# Shaping a nanobody against a helical face of RelE

The site on the bacterial addiction module toxin RelE posed a problem of mixed chemistry. Its helices displayed leucines and aromatic rings among lysines and acidic residues, so a binder had to cover a greasy surface while leaving the neighboring charges either paired or in water.

Target sequence: MRIFKYNKFSQFAKKHHLDDATLCKVVWEMEDGIIHADLGGGVFKQQVARKGQGKSGGYRVIVLYKISKLALFVHGFSKSDEDNISPAQEEKFKDLSRLYLGLSEKWLNKLAANKEFTEVRYDEKEK

Starting nanobody: EVQLVESGGGLVQAGGSLRLSCVASGISFFYKMMAWYRQPPGNERDWVATIIQGITQVADSVKGRFTVSRDNAKNTLYLQMNSLEPEDTATYYCWDVGNFIWGQGTLVTVSS

In silico complex, binder last:
């Protein structure tokens, strides 16, 4: 399983203190079948709690996801700022999903090396 | 300001070939991830090929028939399409993936 952050999402995560351990928990929930909203085409909207708070006042994240293979975080917003994504944004994420979920491992390594994504590292001890 | 302009579409018989071009202004392709997508009539837009730096990948449905390349001096992306089939009929779009900039599209019609 490989987990990545898109550059714009990395800025969001840094600003809102969404650390890699929190992002990994989102992915492991999805691997366990916990899907909050399936937007179609491998695009998912998942809830994330604010650090030290429950999920009710937290964030929403858009994840391009293929079970047991790839999770790519592409967009984030607070509940108060953006309750739903627009149809134009949804089509945008589906276009990305069609591309990224089809890429080989060689391509994923190349994109990470060129700083198109940042790979989310996780500690097996923290599972 | 970035603009992408596709050309080279047209009517071609099955088994034929076409070369599509995408000319960019306002950006350099050199480090950019660029892609070709196509939208068949009445269907959703779908991925065809990607290129970054010298690494290319094409969709399985066109593997062995389509090749993506670029000419950095002309700031032009190419899609060489060989052994065309009626199922390849679509509007073809060039995409600057990182900036979410699409061209206007060029229509390819493959008749049997």
């Amino acid at each position: 399983m490989r987990i990545f952050k898109y550059n714009k999402f990395s800025q969001f995560a840094k600003k809102h203190h969404l650390d890699d351990a929190t992002l990994c928990k989102v992915v492991w929930e999805m691997e366990d079948g916990i899907i909050h909203a399936d937007l179609g085409g491998g695009v998912f909207k998942q809830q994330v709690a604010r650090k030290g708070q429950g999920k009710s006042g937290g964030y929403r994240v858009i994840v391009l996801y293929k079970i047991s293979k790839l999770a790519l975080f592409v967009h984030g917003f607070s509940k108060s700022d953006e309750d739903n994504i627009s149809p134009a944004q949804e089509e945008k994420f589906k276009d990305l999903s069609r591309l990224y979920l089809g890429l080989s491992e060689k391509w994923l390594n190349k994109l990470a090396a060129n700083k198109e994504f940042t790979e989310v590292r996780y500690d097996e001890k923290e599972k | 300001e970035v603009q992408l302009v596709e050309s080279g579409g047209g009517l071609v018989q099955a088994g034929g070939s076409l070369r599509l071009s995408c000319v960019a202004s306002g950006i350099s392709f050199f480090y950019k991830m660029m892609a070709w997508y196509r939208q068949p009539p009445g269907n959703e837009r779908d991925w065809v090929a990607t290129i970054i730096q010298g690494i290319t990948q094409v969709a399985d449905s066109v593997k062995g028939r389509f090749t993506v390349s670029r000419d950095n001096a002309k700031n032009t992306l190419y899609l060489q399409m060989n052994s065309l089939e009626p199922e390849d009929t679509a509007t073809y779009y060039c995409w600057d993936v990182g900036n979410f900039i699409w061209g206007q599209g060029t229509l390819v019609t493959v008749s049997s």

All structures and binding effects here were computed rather than measured, and they may be mistaken. Numbering runs sequentially along each chain, without an antibody scheme.

The starting nanobody, which was the first working design, engaged RelE through its three CDR loops and its framework. Each new design was compared with the working design, meaning the best one so far.

## M33F

Once M33F was introduced, the nanobody became a weaker predicted binder. In CDR1, Met33 had rested against the target's Leu99, Tyr100, Trp107 and Leu111, whereas the mutant could not be placed reliably. A rigid ring may have fitted these surroundings less easily than flexible methionine.

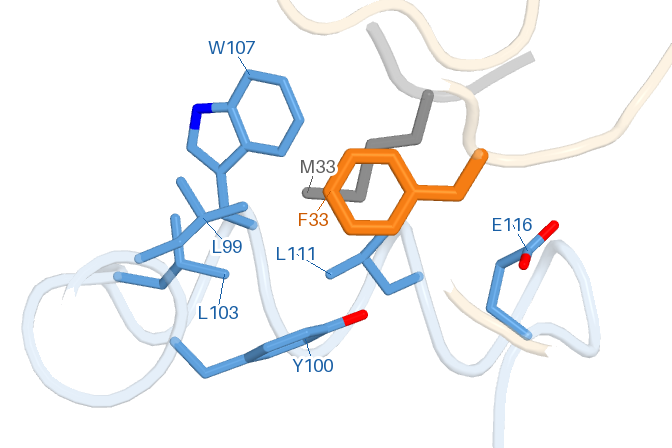
M33F is shown with target Leu99, Tyr100, Trp107 and Leu111, the old side chain in gray, the new in orange and the target's residues in blue. Throughout, dashed lines are the polar contacts of just the one model drawn; only those that persist from model to model count as bonds in the text.

## F100M

F100M likely made the nanobody a far looser binder than the working design. Phe100 in CDR3 had lain against target Lys92 and Leu96, and with methionine no dependable binding arrangement emerged. Hydrophobic character alone apparently could not replace the flat ring.

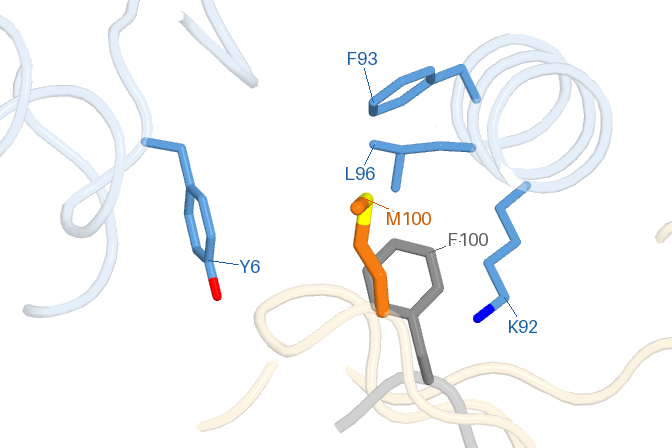
F100M is shown with target Tyr6, Lys92, Phe93 and Leu96.

## Q57R

With Q57R, predicted affinity fell far below that of the working design. Gln57 in CDR2 had hydrogen-bonded to the backbone of target Gly102 and Ser104 while touching Leu103 and Trp107. The mutant's placement was uncertain, but arginine was plausibly too long for that close approach.

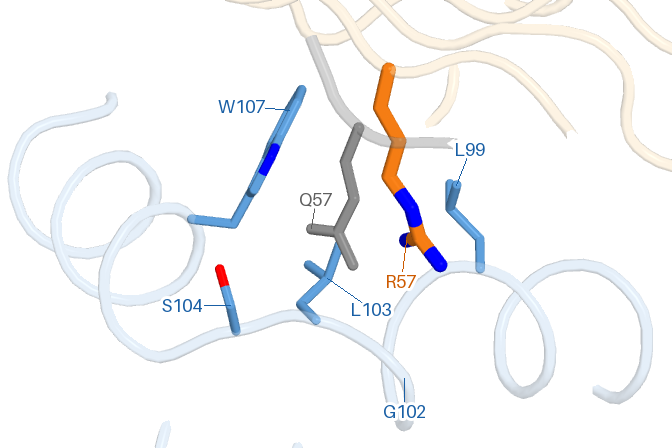
Q57R is shown with target Gly102, Leu103, Ser104 and Trp107.

## Q57F

Swapping in Q57F left a much weaker predicted binder, with no trustworthy model of the complex. Phenylalanine could not supply glutamine's hydrogen bonds to the target backbone. Together with arginine, it suggested that this position tolerated extra bulk poorly.

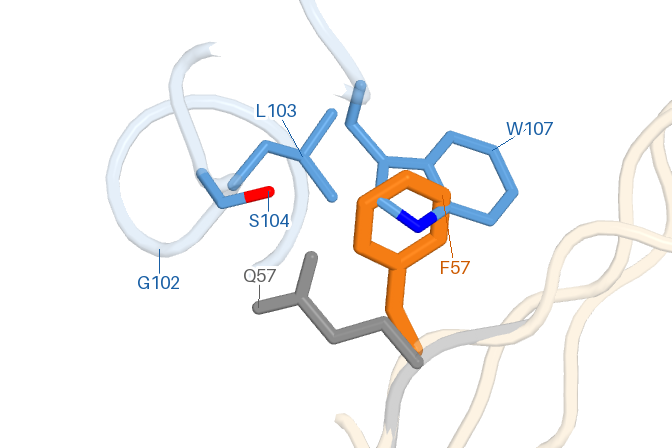
Q57F is laid onto the earlier design's pose beside target Gly102, Leu103, Ser104 and Trp107.

## A35S

Once A35S was made, modelled binding became far weaker. Ala35 in CDR1 had only grazed target Leu99, and the serine design had no reliable placement. So light a contact did not explain the loss, although burying an unpaired hydroxyl could have been costly.

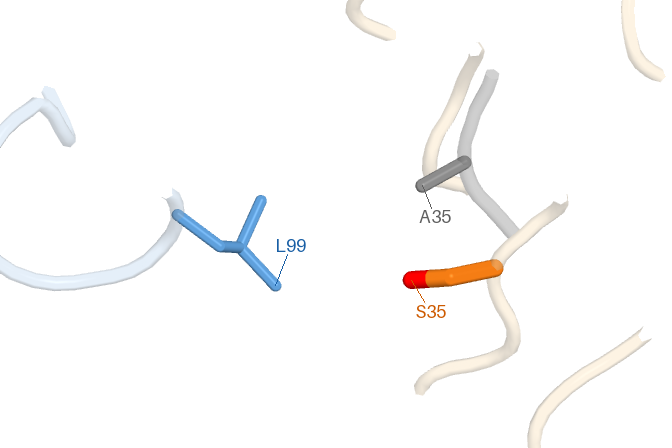
A35S is shown beside target Leu99.

## A35Q, I55P and G98S

Together, A35Q, I55P and G98S were predicted to make a far looser binder. Ile55 in CDR2 had leaned on target Trp107 and Lys110, while binder Ala35 and Gly98 (CDR3) had brushed target Leu99 and Tyr6, respectively. Proline might have distorted CDR2, but the new complex was uncertain and no single mutation could be blamed.

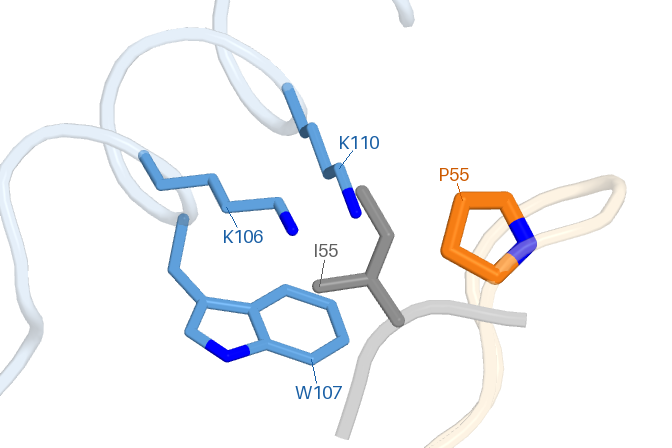
I55P is shown with target Lys106, Trp107 and Lys110.

## W95Y

In the case of W95Y, computed affinity was sharply lowered. Trp95 in CDR3 had spanned the target's Asp95, Leu96 and Leu99. The tyrosine design settled into no clear position, perhaps because the smaller ring covered too little of that helix.

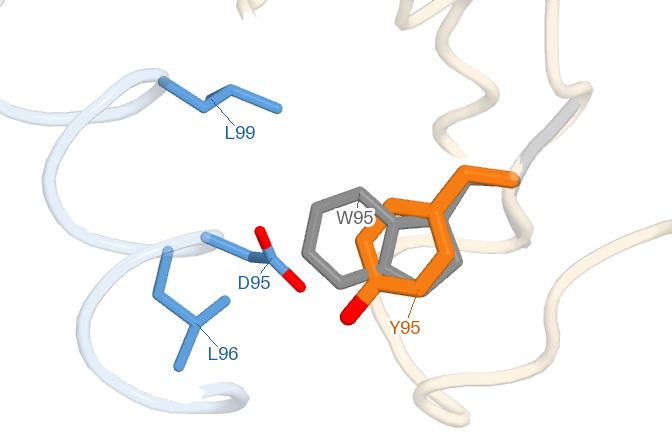
W95Y is overlaid on the earlier design's pose with target Asp95, Leu96 and Leu99.

## M33L

With M33L swapped in, the nanobody was predicted to bind about as well as the working design. Binder Leu33 kept contact with target Tyr100, Trp107 and Leu111 but not Leu99, and binder Gln53 lost its hydrogen bond to target Asn114. Leucine seemed an adequate substitute of similar size, but it was not carried forward.

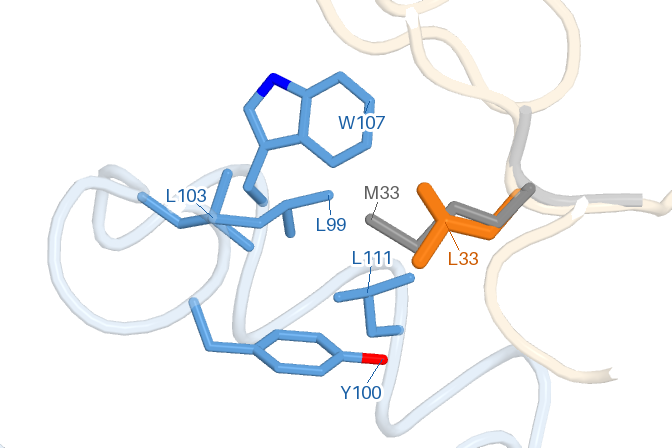
M33L is shown with target Leu99, Tyr100, Trp107 and Leu111.

## Q53D, W95Y and F100A

Once Q53D, W95Y and F100A were introduced, predicted binding became weaker. Gln53 in CDR2 had hydrogen-bonded to target Lys110 and Asn114, and the other mutations shrank the CDR3 side chains over target Leu96. The loss was milder than with W95Y alone, a difference the uncertain structure could not explain.

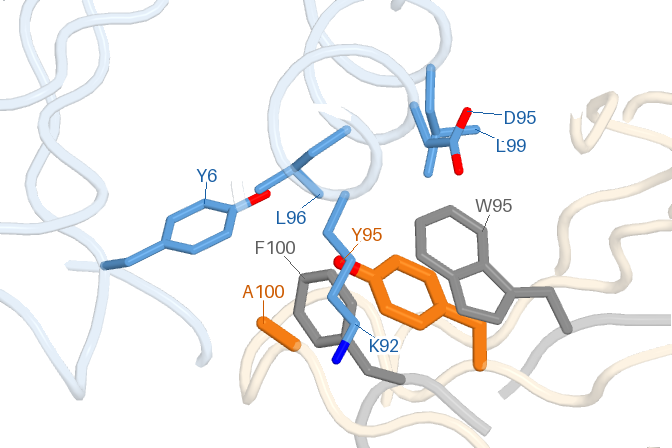
W95Y and F100A are shown with target Lys92, Asp95, Leu96 and Leu99.

## F100E

F100E likely made the nanobody a looser binder than the working design. Glutamate could in principle have paired with target Lys92, but no convincing complex supported this. Trading a ring for a charge beside target Leu96 probably sacrificed useful packing.

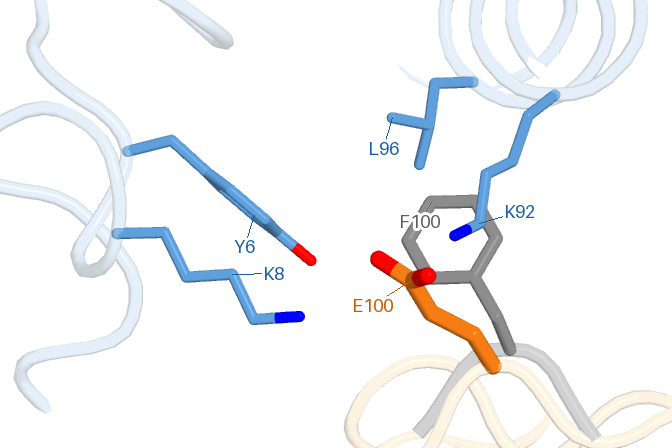
F100E is laid onto the earlier design's pose near target Tyr6, Lys8, Lys92 and Leu96.

## T50Y, I55F and T56W

With T50Y, I55F and T56W in CDR2, predicted affinity was neither clearly raised nor lowered. Binder Tyr50 additionally reached target Leu103. Binder Phe55 kept the contacts with target Trp107 and Lys110, and binder Trp56 still only skimmed that tryptophan. Contacts elsewhere came and went, including the loss of the salt bridge from binder Glu44 to target Arg98. The added rings brought no net benefit and were not kept.

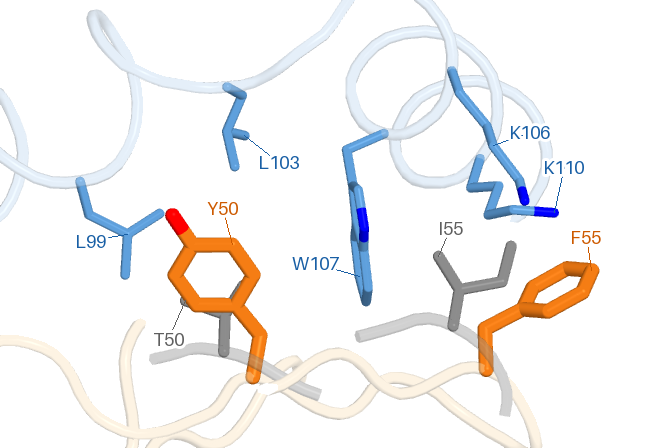
T50Y and I55F are shown with target Leu99, Leu103, Trp107 and Lys110.

## W95L

Swapping in W95L gave a far weaker binder in the prediction. The leucine design could not be positioned with confidence. As with tyrosine, the likely cause was the loss of tryptophan's broad surface against target Asp95, Leu96 and Leu99.

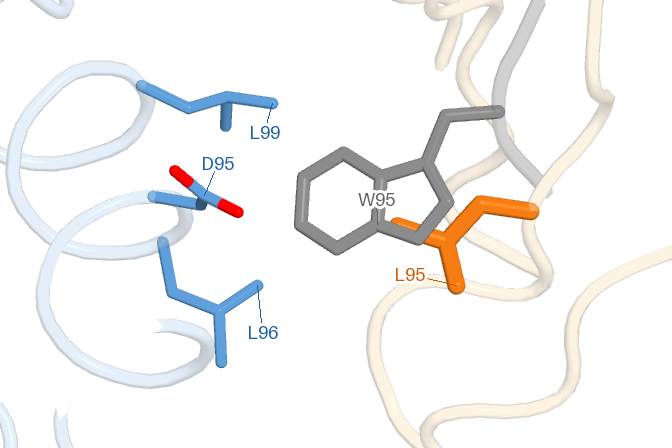
W95L is shown with target Asp95, Leu96 and Leu99.

## I52L

Once I52L was introduced, the nanobody became a far tighter predicted binder. This CDR2 position lay against target Trp107 both before and after. Framework Trp47 gained contact with target Arg98, while binder Gln53 lost its hydrogen bond to target Asn114. These shifts did not explain so large a gain, though moving the side chain's branch away from the backbone may have eased the fit. I52L entered the working design.

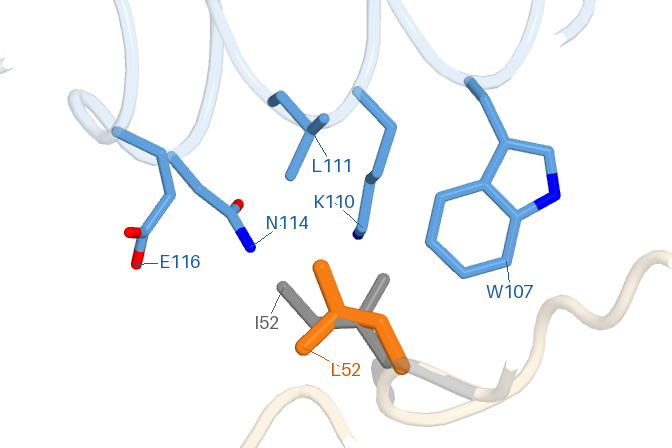
I52L is shown with target Trp107, Lys110, Leu111 and Asn114.

## F100I

F100I was expected to make a far looser binder than the new working design. No credible arrangement replaced the packing of binder Phe100 on target Lys92 and Leu96. Like methionine, isoleucine was greasy but lacked the flat face that this spot seemed to prefer.

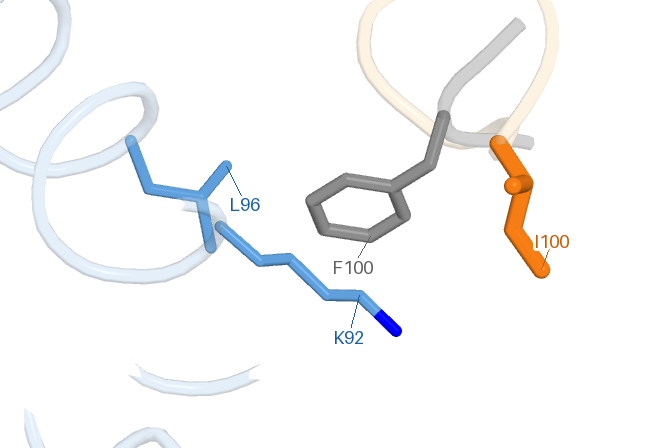
F100I is overlaid on the earlier design's pose beside target Lys92 and Leu96.

## F100Y

In the case of F100Y, predicted affinity was raised. The binder's new Tyr100 kept a ring against target Lys92 and Leu96, and it also touched and hydrogen-bonded to target Asp95. Preserving the ring while adding a hydroxyl plausibly set it apart from the earlier replacements.

Elsewhere, the backbone of binder Tyr31 gained a hydrogen bond to target Asn114, and binder Lys32 formed a salt bridge with target Glu116. Framework Tyr37 lost its hold on target Asp95. F100Y joined I52L in the working design.

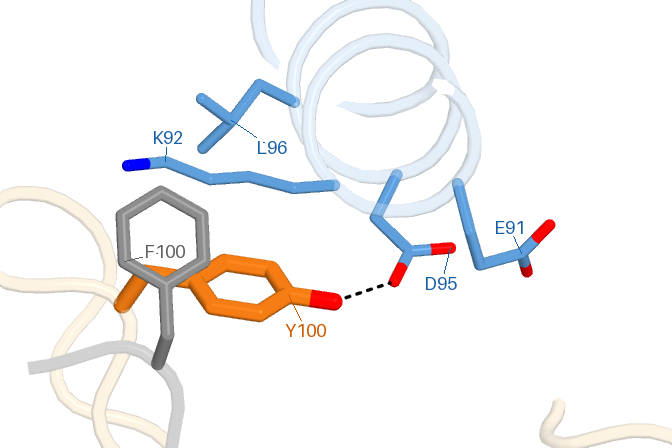
F100Y is shown with target Glu91, Lys92, Asp95 and Leu96.

## Y31N

With Y31N swapped in, the nanobody ended up a weaker predicted binder. Tyr31 in CDR1 had rested on target Asn114 and bonded to it through the binder backbone, whereas Asn31 made no lasting contact. The bridge from binder Lys32 to target Glu116 also disappeared, although some framework contacts returned. The ring may have helped seat the loop.

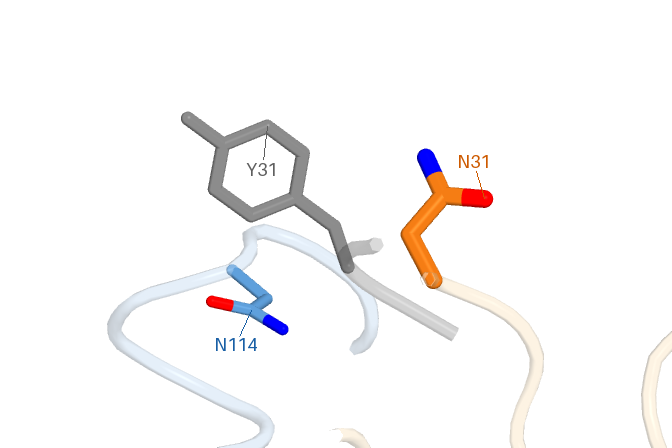
Y31N is shown beside target Asn114.

## M33F, Q53D and I55L

Once M33F, Q53D and I55L were introduced together, modelled binding became tighter. Binder Phe33 kept methionine's contacts with target Leu103, Trp107 and Leu111 and added the target's Leu99 and Tyr100. Binder Asp53 exchanged a hydrogen bond to target Asn114 for a salt bridge with target Lys110. Binder Leu55 covered target Lys106, Trp107 and Lys110, as isoleucine had.

Binder Gln57 also gained a hydrogen bond to target Trp107, while CDR1 lost its polar links to target Asn114 and Glu116. Because M33F alone had scored as a loss in the starting design, its fit probably depended on the surrounding residues. No mutation could be credited individually, and all three were carried forward.

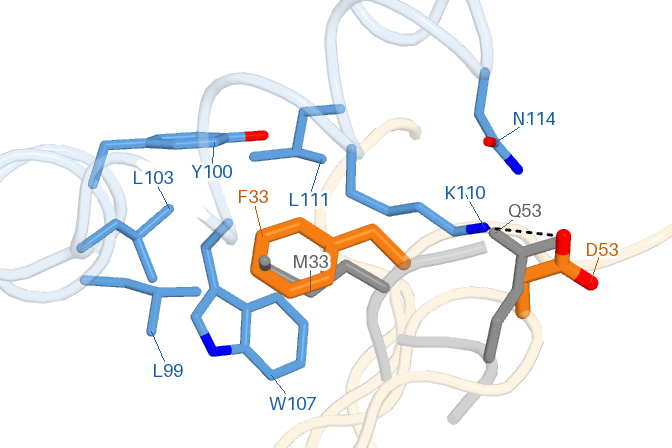
M33F and Q53D are shown with target Leu99, Tyr100, Trp107, Lys110 and Asn114.

## T50I, D53S and L55E

T50I, D53S and L55E likely made the nanobody a looser binder than the working design. In CDR2, Ile50 touched target Trp107 as threonine had, and Ser53 made no stable contact. Binder Glu55 took over the salt bridge to target Lys110 but no longer reached target Lys106. A charge beside the target's tryptophan may have been a poor trade for leucine, though the effects could not be separated.

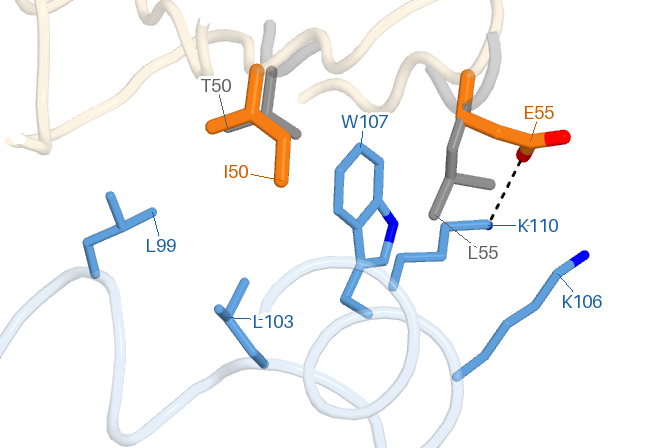
L55E and T50I are shown with target Leu103, Lys106, Trp107 and Lys110.

## The design with M33F, I52L, Q53D, I55L and F100Y

The best design overall carried these five mutations. It was predicted to bind far better than the starting nanobody, and its interface was modelled with confidence.

Final sequence: EVQLVESGGGLVQAGGSLRLSCVASGISFFYKFMAWYRQPPGNERDWVATILDGLTQVADSVKGRFTVSRDNAKNTLYLQMNSLEPEDTATYYCWDVGNYIWGQGTLVTVSS

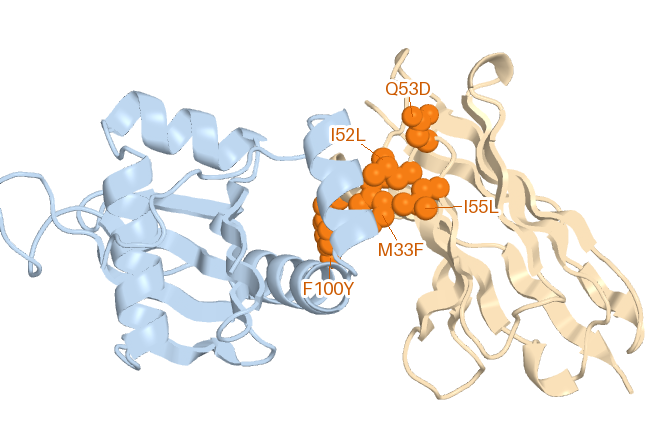
The whole final complex is shown with the target in pale blue, the binder in pale orange and the side chains that differ from the start as orange spheres.

The predictions favored hydrophobic cover over the target's Leu99, Trp107 and Leu111. Leucine at binder position 52 gave the clearest single gain. Phenylalanine at 33 and leucine at 55 were favored in combination with aspartate at 53, which paired with target Lys110. In CDR3, the preference was for a broad tryptophan at 95 and an aromatic ring at 100, best of all a tyrosine able to bond to target Asp95.

The predictions also favored keeping the binder's small Ala35, its neutral, polar Gln57 and its Tyr31. They weighed against shrinking position 95, removing the ring at 100 or enlarging 57, and they gave no reward for loading CDR2 with aromatic side chains.